The surface this nanobody covers on SdhE, an FAD assembly factor from Alphaproteobacteria, is built mostly from helices and mixes aromatic and aliphatic side chains with charged ones. All structures and binding outcomes described here are computed, and none has been tested by experiment.

The target sequence is: MDNQRKRLRYQSWHRGTKELDFLLGKFFDAQEARFSSKDLTLYQQLLEEDDYDLYQWLTINASAFPKHYDCLIKRIQIFHQHKAMS

The starting nanobody is: QVQLQESGGGLVQAGGSLRLSCAASGRTSSIFAMGWFRQAPGKEREFVATVFVHIGATVYADFVKGRFTLSRDNAKNMVYLQMNSLKPEDTAVYYCGARTQLFFGPNPNAYNYWGQGTQVTVSS

Modelled complex:
């Protein structure tokens, strides 16, 4: 794992709440091998957002987040939805 | 106001299973997350699992490692925690919690309604 991925993994798992740690950290651990260079850049930008905003975007409010995150945020939400069944 | 009632706790041998239930009543339309926490004597309350009711996402603590499954009955404001492969270290009072507040404030663990708890005891 390169230094960028190591840093992003650390940032994903060290947030302000356990819920957010697991939302981001488990997603990154499961999906980072499938990330393109553009995916990594966008994910890095997402991790620089405020934890309050991230929590709302990932759990409650689908209409208030910046459009350039739409695909990524939905990908994170879907990863946590019923994944044990598929 | 929201009321939460847990059930399903008990004594079980290591390797066994239990299913916990939590019923929400009252002003339940304001609930956006329901979850399970546990507390062993002398320890802080520990996150176990949560479902975010509007998007259907679930998250689990690392120690769960696939042994527990959280599910929700969409029509009844019920959540269930199926606990398999139980270990003595899982012994604790299990609390159902609900979030109705969007604002985190200075307390990032802002579950603002709690049940009375149900005891789970796993013997070796």

Numbering runs sequentially along each chain and follows no antibody scheme. At the start, the binder's framework meets target E19, F22 and K26, while CDR2 reaches from target E19 and L23 to H80 and Q81. CDR1 touches target I60, and CDR3 meets target E19, Y52, Y55 and I60. Each mutant is made from and compared with the reference, the best design so far, and its mutations carry forward only if it outperforms that design.

What happens with H54I in CDR2 and P108F and N109I in CDR3?

The mutant outperforms the starting design in silico and becomes the reference. H54 has no stable partner, whereas isoleucine rests against target I60, a natural pairing of hydrophobic side chains. Positions 108 and 109 make no lasting contact before or after, although binder L102 gains target Y52 and Y55. Direct packing and a rearranged CDR3 may both contribute.

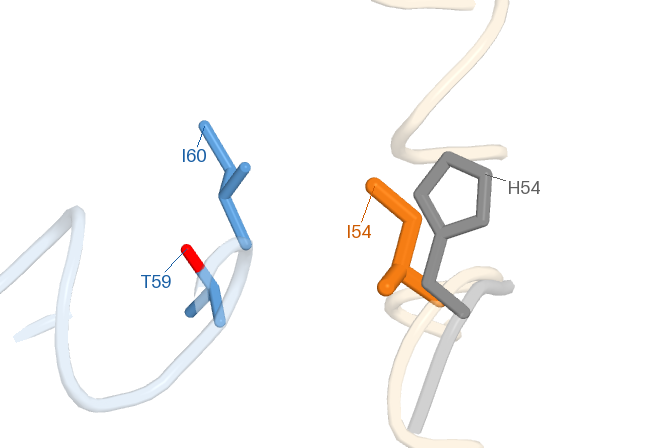
H54I beside target T59 and I60, with the old side chain in gray, the new one in orange and target residues in blue. Throughout, dashed lines are the polar contacts of just the one model drawn; the text goes by what most predictions agree on, which may be fewer bonds.

How does F32V in CDR1 fare alongside F104L and G105P in CDR3?

This combination underperforms in silico. Binder F32 lies against target Y55 and I60, and F104 against target T17, D51, Y52 and Y55, but neither smaller replacement holds a contact. Position 105 trades a faint touch on target T17 for one on Y52, and binder L102 loses its packing too. The aliphatic side chains probably lack the reach and flat faces of the rings.

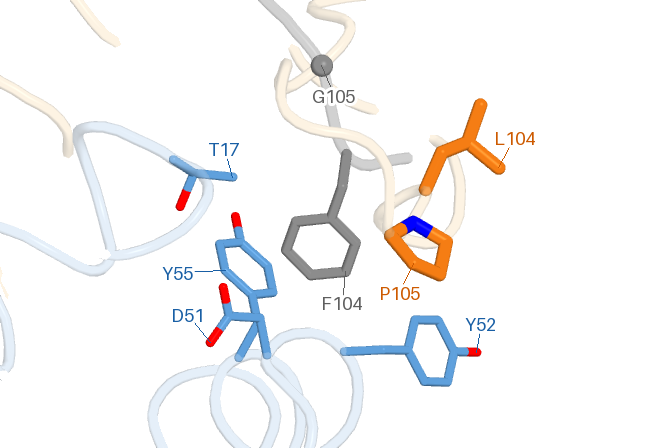
F104L and G105P with target T17, D51, Y52 and Y55.

What comes of combining I54L, L102S and F104L?

In silico, the mutant underperforms the reference. Leucine at 54 keeps the contact with target I60. In CDR3, however, S102 gives up target Y52, Y55 and Q56, and L104 again finds no stable partner. The binder shifts, bringing its Q101 onto target I60 and taking its V59 off target H80. Reduced coverage of the target tyrosines is a plausible cause.

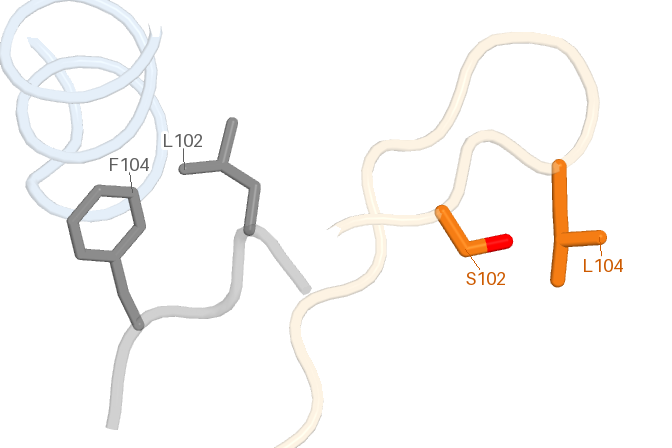
F104L and L102S, with the old binder overlaid on the new pose.

What is the effect of I55V in CDR2 with F104A?

The pair underperforms by a wide margin in silico, and the binder cannot be placed reliably. In the reference, I55 nestles against target T59, A62 and Q77 and makes a backbone hydrogen bond to target Q81. Valine shortens that side chain, while alanine removes the ring covering target Y52 and Y55. Trimming separate hydrophobic patches at once may leave too little to hold the binder.

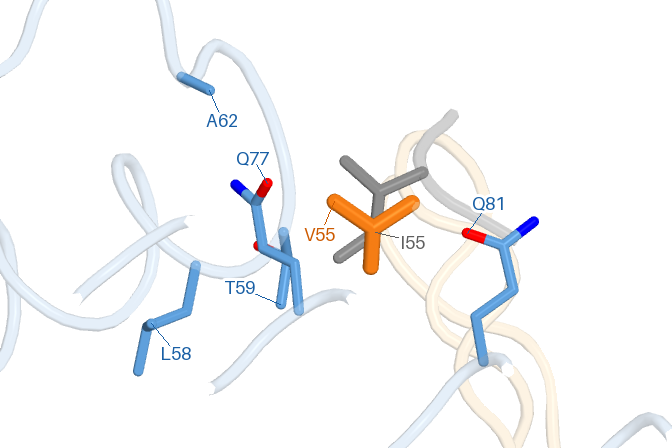
I55V among target L58, T59, A62, Q77 and Q81.

How does the binder respond to F32Y together with F52T and T58Q in CDR2?

It underperforms heavily in silico, with no trustworthy model of the complex. Binder F52 normally spans target E19, L23, Y55 and T59, which a small, polar threonine is unlikely to match. The hydroxyl added at 32, near target Y55 and I60, could also interfere. T58 bonds to target H80 through the backbone, so its side chain seems a less likely cause.

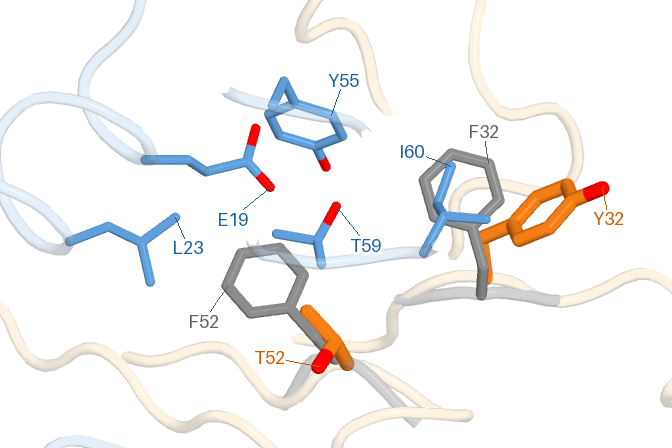
F52T and F32Y with target E19, L23, Y55, T59 and I60.

What about F32W paired with L102V?

This mutant underperforms in silico. Tryptophan meets the same target residues as F32, Y55 and I60, so its bulk adds no partner. The shorter valine keeps target Y52 but lets go of Y55 and Q56, while binder F108 moves onto target Y55. The contacts do not settle whether the larger ring or the branched valine fits less well.

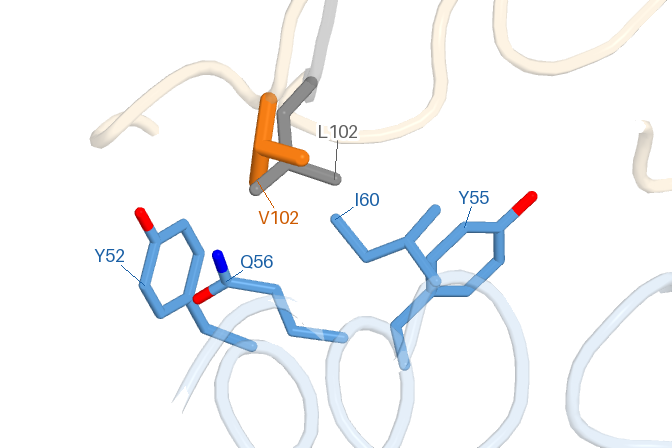
L102V beside target Y52, Y55, Q56 and I60.

Where do I54L and the CDR3 mutations L102D and N112D lead?

They give a mutant that outperforms in silico, and all three carry forward. L54 still lies against target I60. D102 gives up leucine's packing on target Y52, Y55 and Q56, and position 112 remains without a stable partner. The binder shifts, however, so that its F47 gains target E19, its D62 target F22 and its F104 target Q56. Leucine at 102 is thus dispensable in this setting, and the benefit may come from the new seating.

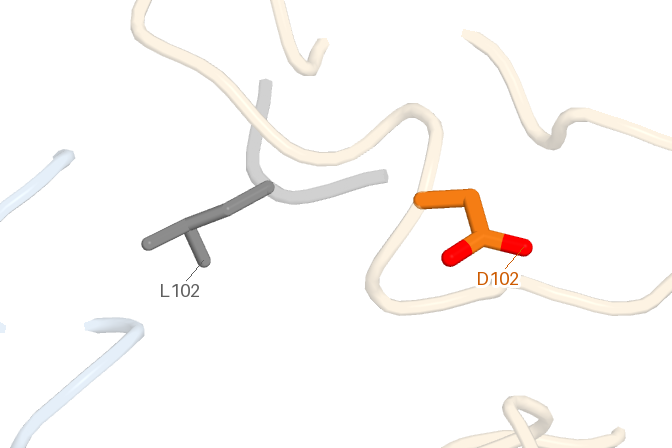
L102D, with the old binder superimposed on the new pose.

What follows from T50R in CDR2 with R99I and F104T in CDR3?

The mutant greatly underperforms in silico and has no dependable placement. R99 normally forms a salt bridge with target E19 and both hydrogen bonds to and lies against target Y55, and isoleucine cannot supply those polar interactions. Threonine at 104 removes the ring covering target Y52, Y55, Q56 and I60. Arginine at 50 might in principle pair with target E19, which T50 only grazes, but could be too bulky there.

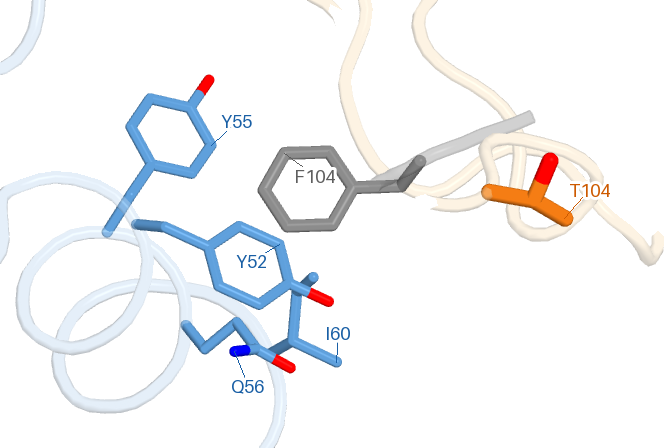
F104T with target Y52, Y55, Q56 and I60.

How do L54D and A57V in CDR2 work out with I109L?

Together they underperform sharply in silico, leaving the binding geometry uncertain. Aspartate puts a charge where L54 meets the hydrophobic target I60, and valine adds bulk where A57 sits against target H80. Either could be disruptive. I109 only brushes target G16 and T17, making its replacement a weaker suspect.

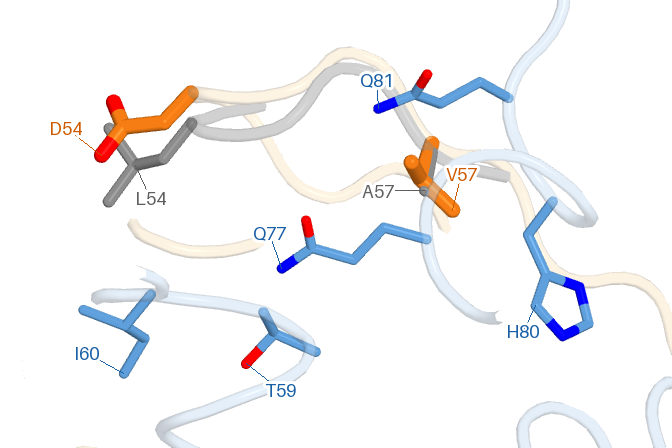
A57V and L54D with target T59, I60, Q77, H80 and Q81.

What do Q101R and F103D do in CDR3?

This mutant outperforms the reference in silico and takes its place. Q101 hardly reaches target I60, whereas the longer arginine lies against it, and binder F104 leaves that residue. Position 103 has no lasting contact in either form. Arginine's aliphatic stem may supply useful packing, and aspartate may suit a position away from the target, but their effects cannot be separated.

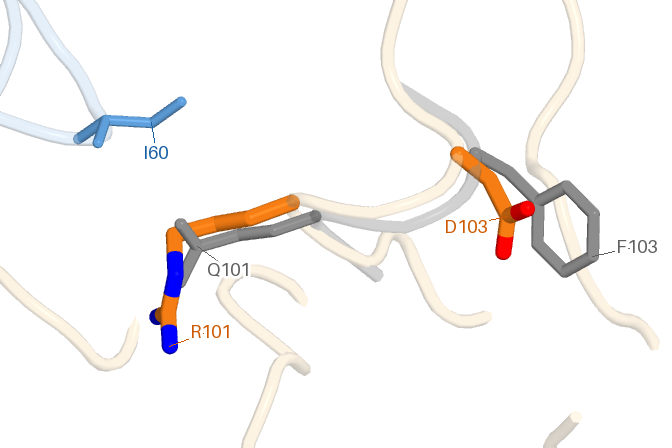
Q101R and F103D with target I60.

What if F52Y and A57Y in CDR2 are joined by Y111S in CDR3?

The result underperforms severely in silico, and no reliable complex emerges. Tyrosine at 52 adds a hydroxyl where phenylalanine fits among target E19, L23, Y55 and T59, and tyrosine at 57 puts a large ring beside target H80. Serine probably cannot reach target E19, which Y111 both hydrogen bonds to and leans on. Crowding and lost bonding are both plausible.

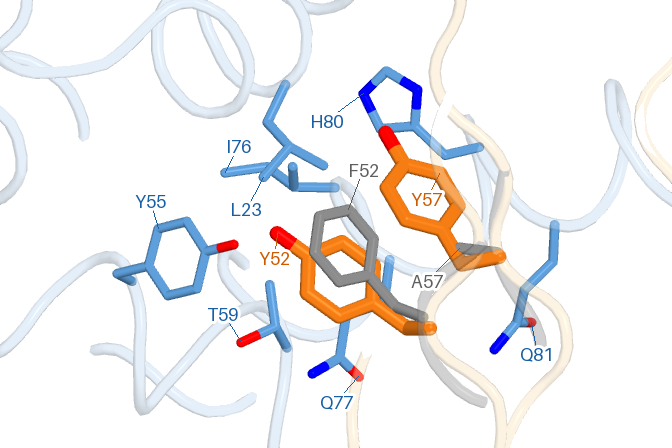
F52Y and A57Y with target L23, Y55, T59, Q77, H80 and Q81.

How does CDR3 take F108Q and Y111H?

In silico, this pair underperforms. In the current reference, F108 has settled against target T17, D51, Y52 and Y55, whereas glutamine only skims Y52. Histidine at 111 preserves the hydrogen bond to target E19 but loses tyrosine's packing. This suggests that broad aromatic contact matters here in addition to the hydrogen bond.

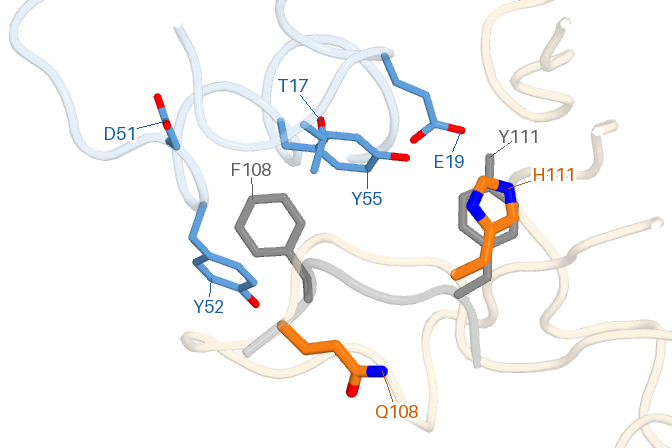
F108Q and Y111H with target T17, E19, D51, Y52 and Y55.

What is the outcome of F52S, A57R and F104Y?

The mutant underperforms by a long way in silico and cannot be positioned with confidence. Serine strips away the CDR2 ring that meets target L23, Y55 and T59, and arginine brings length and charge to alanine's place beside target H80. The extra hydroxyl at 104, near target Y52, Y55 and Q56, is chemically milder, but its own effect is unknown.

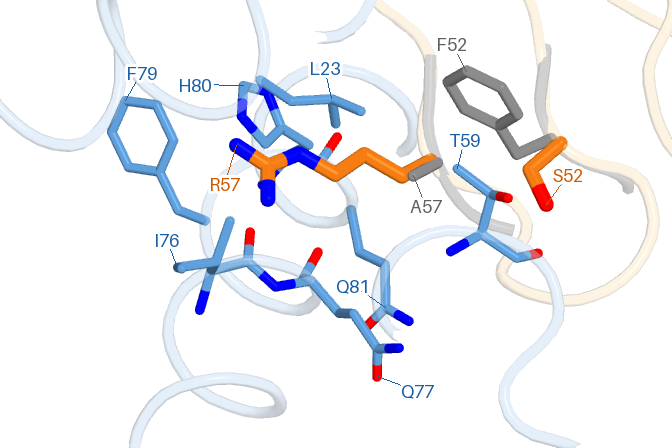
F52S and A57R with target L23, T59, Q77, F79, H80 and Q81.

How do F32M, L54K and F108S, one in each CDR, compare with the reference?

They underperform it greatly in silico. M32 retains target I60 but loses Y55 and T59. K54 leaves target I60 and only grazes T59, and S108 exchanges the patch around target Y52 for a faint touch on G16. Binder T50 also loses a hydrogen bond to target E19, and P106 comes off target Y52. The loss likely reflects thinner hydrophobic packing across the loops.

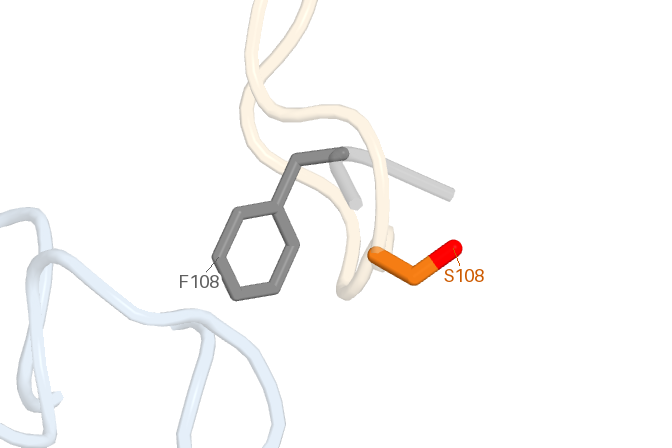
F108S, with the old binder overlaid on the new pose.

What do T58A in CDR2 and P106S in CDR3 bring?

The mutant roughly matches the reference in silico, so neither mutation is kept. T58 now only brushes target H80, while A58 makes a backbone-to-backbone hydrogen bond with it. Serine loses proline's contact with target Y52. A gain may offset a loss, or both may matter little.

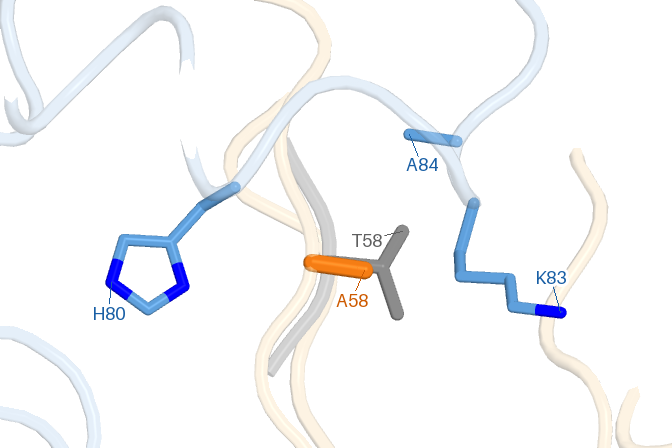
T58A beside target H80, K83 and A84.

What happens when CDR3 carries P106W and F108W?

This mutant underperforms substantially in silico. W106 hydrogen bonds to target Y52 and extends proline's packing to Y55, Q56 and I60, while W108 keeps phenylalanine's partners and adds target G16. Meanwhile, binder F104 loses target Y52 and Y55, and D62 loses target F22. The tryptophans may displace better-fitting neighbors, though the contacts do not fully explain so large a drop.

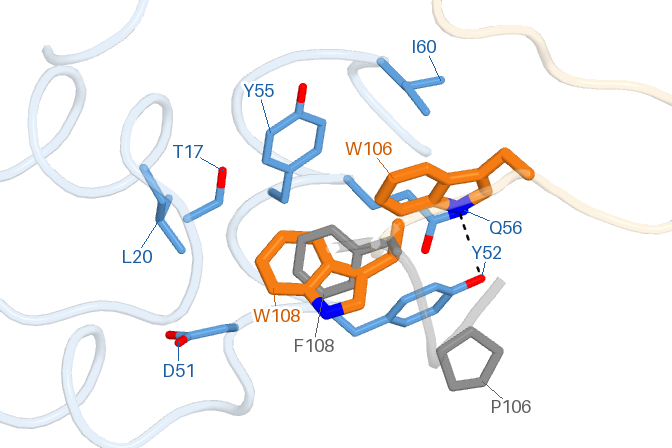
F108W and P106W with target T17, D51, Y52, Y55, Q56 and I60.

How do I55N and V59L in CDR2 perform with P106M?

They strongly underperform in silico, with no credible binding arrangement. Asparagine puts a polar amide where I55 meets target T59, N61 and Q77. Leucine may crowd the space V59 fills against target F22, L23 and H80, and methionine replaces a rigid proline beside target Y52. No single mutation can be assigned the blame.

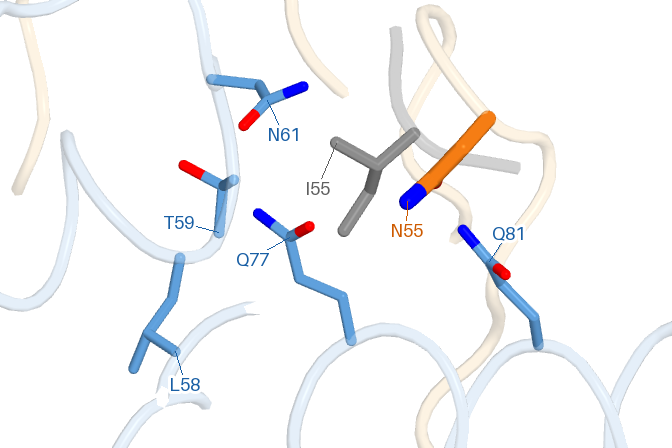
I55N among target L58, T59, N61, Q77 and Q81.

What results from T50S together with Y111W?

In silico, the mutant underperforms by a large margin. T50 and Y111 each hydrogen bond to target E19, but S50 makes no stable contact and W111 scarcely reaches it. Binder F47, V59 and A61 also lose target E19, L23 and F22, respectively. New packing of F104 on target I60 and I109 on target T17 does not compensate, which suggests that the geometry around the glutamate matters.

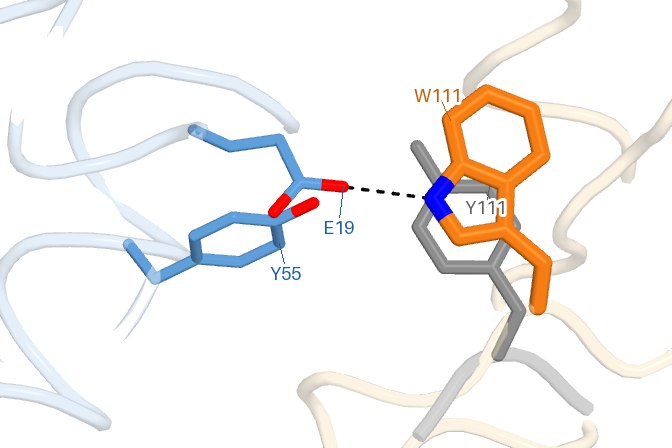
Y111W beside target E19 and Y55.

Which design comes out best overall?

It is the reference carrying H54L, Q101R, L102D, F103D, P108F, N109I and N112D relative to the start. It far outperforms the starting nanobody in silico, although its predicted interface is only moderately confident.

Its sequence is: QVQLQESGGGLVQAGGSLRLSCAASGRTSSIFAMGWFRQAPGKEREFVATVFVLIGATVYADFVKGRFTLSRDNAKNMVYLQMNSLKPEDTAVYYCGARTRDDFGPNFIAYDYWGQGTQVTVSS

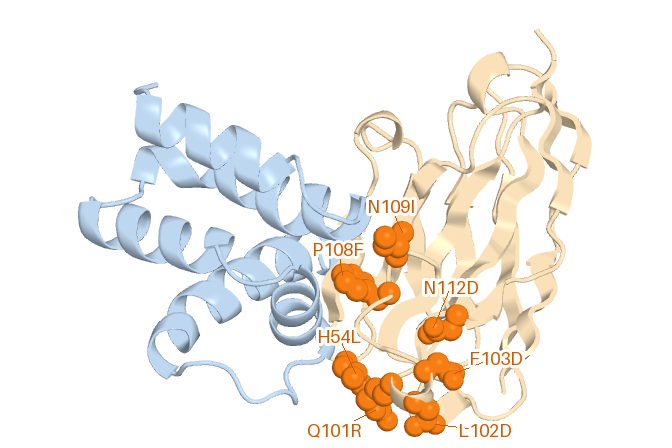
The whole final complex, with the target in pale blue, the binder in pale orange and side chains that differ from the start as orange spheres.

What does this target want from a binder?

The predictions favor aromatic cover around target Y52 and Y55, supplied by phenylalanines at binder positions 32, 52, 104 and 108. They also favor polar partners for target E19, with a salt bridge from R99 and hydrogen bonds from T50 and Y111. In CDR2, the preferred side chains are aliphatic: leucine or isoleucine at 54 against target I60, isoleucine at 55 against target T59 and Q77, and compact A57 and V59 near target H80. Framework F47 and D62, never varied, meet target F22 and K26, respectively. In CDR3, arginine at 101 can lie against target I60, and aspartates are accommodated at 102, 103 and 112, where they have no stable target partner.

Because the mutations come in groups, these preferences are inferences. The predictions argue against shrinking the interface phenylalanines, putting polar or charged side chains at 54 or 55, enlarging 57, or disturbing the partners of target E19. They also disfavor the tryptophan-bearing mutants, even those that touch more of the target, and favor side chains that fill their place while leaving neighboring contacts intact.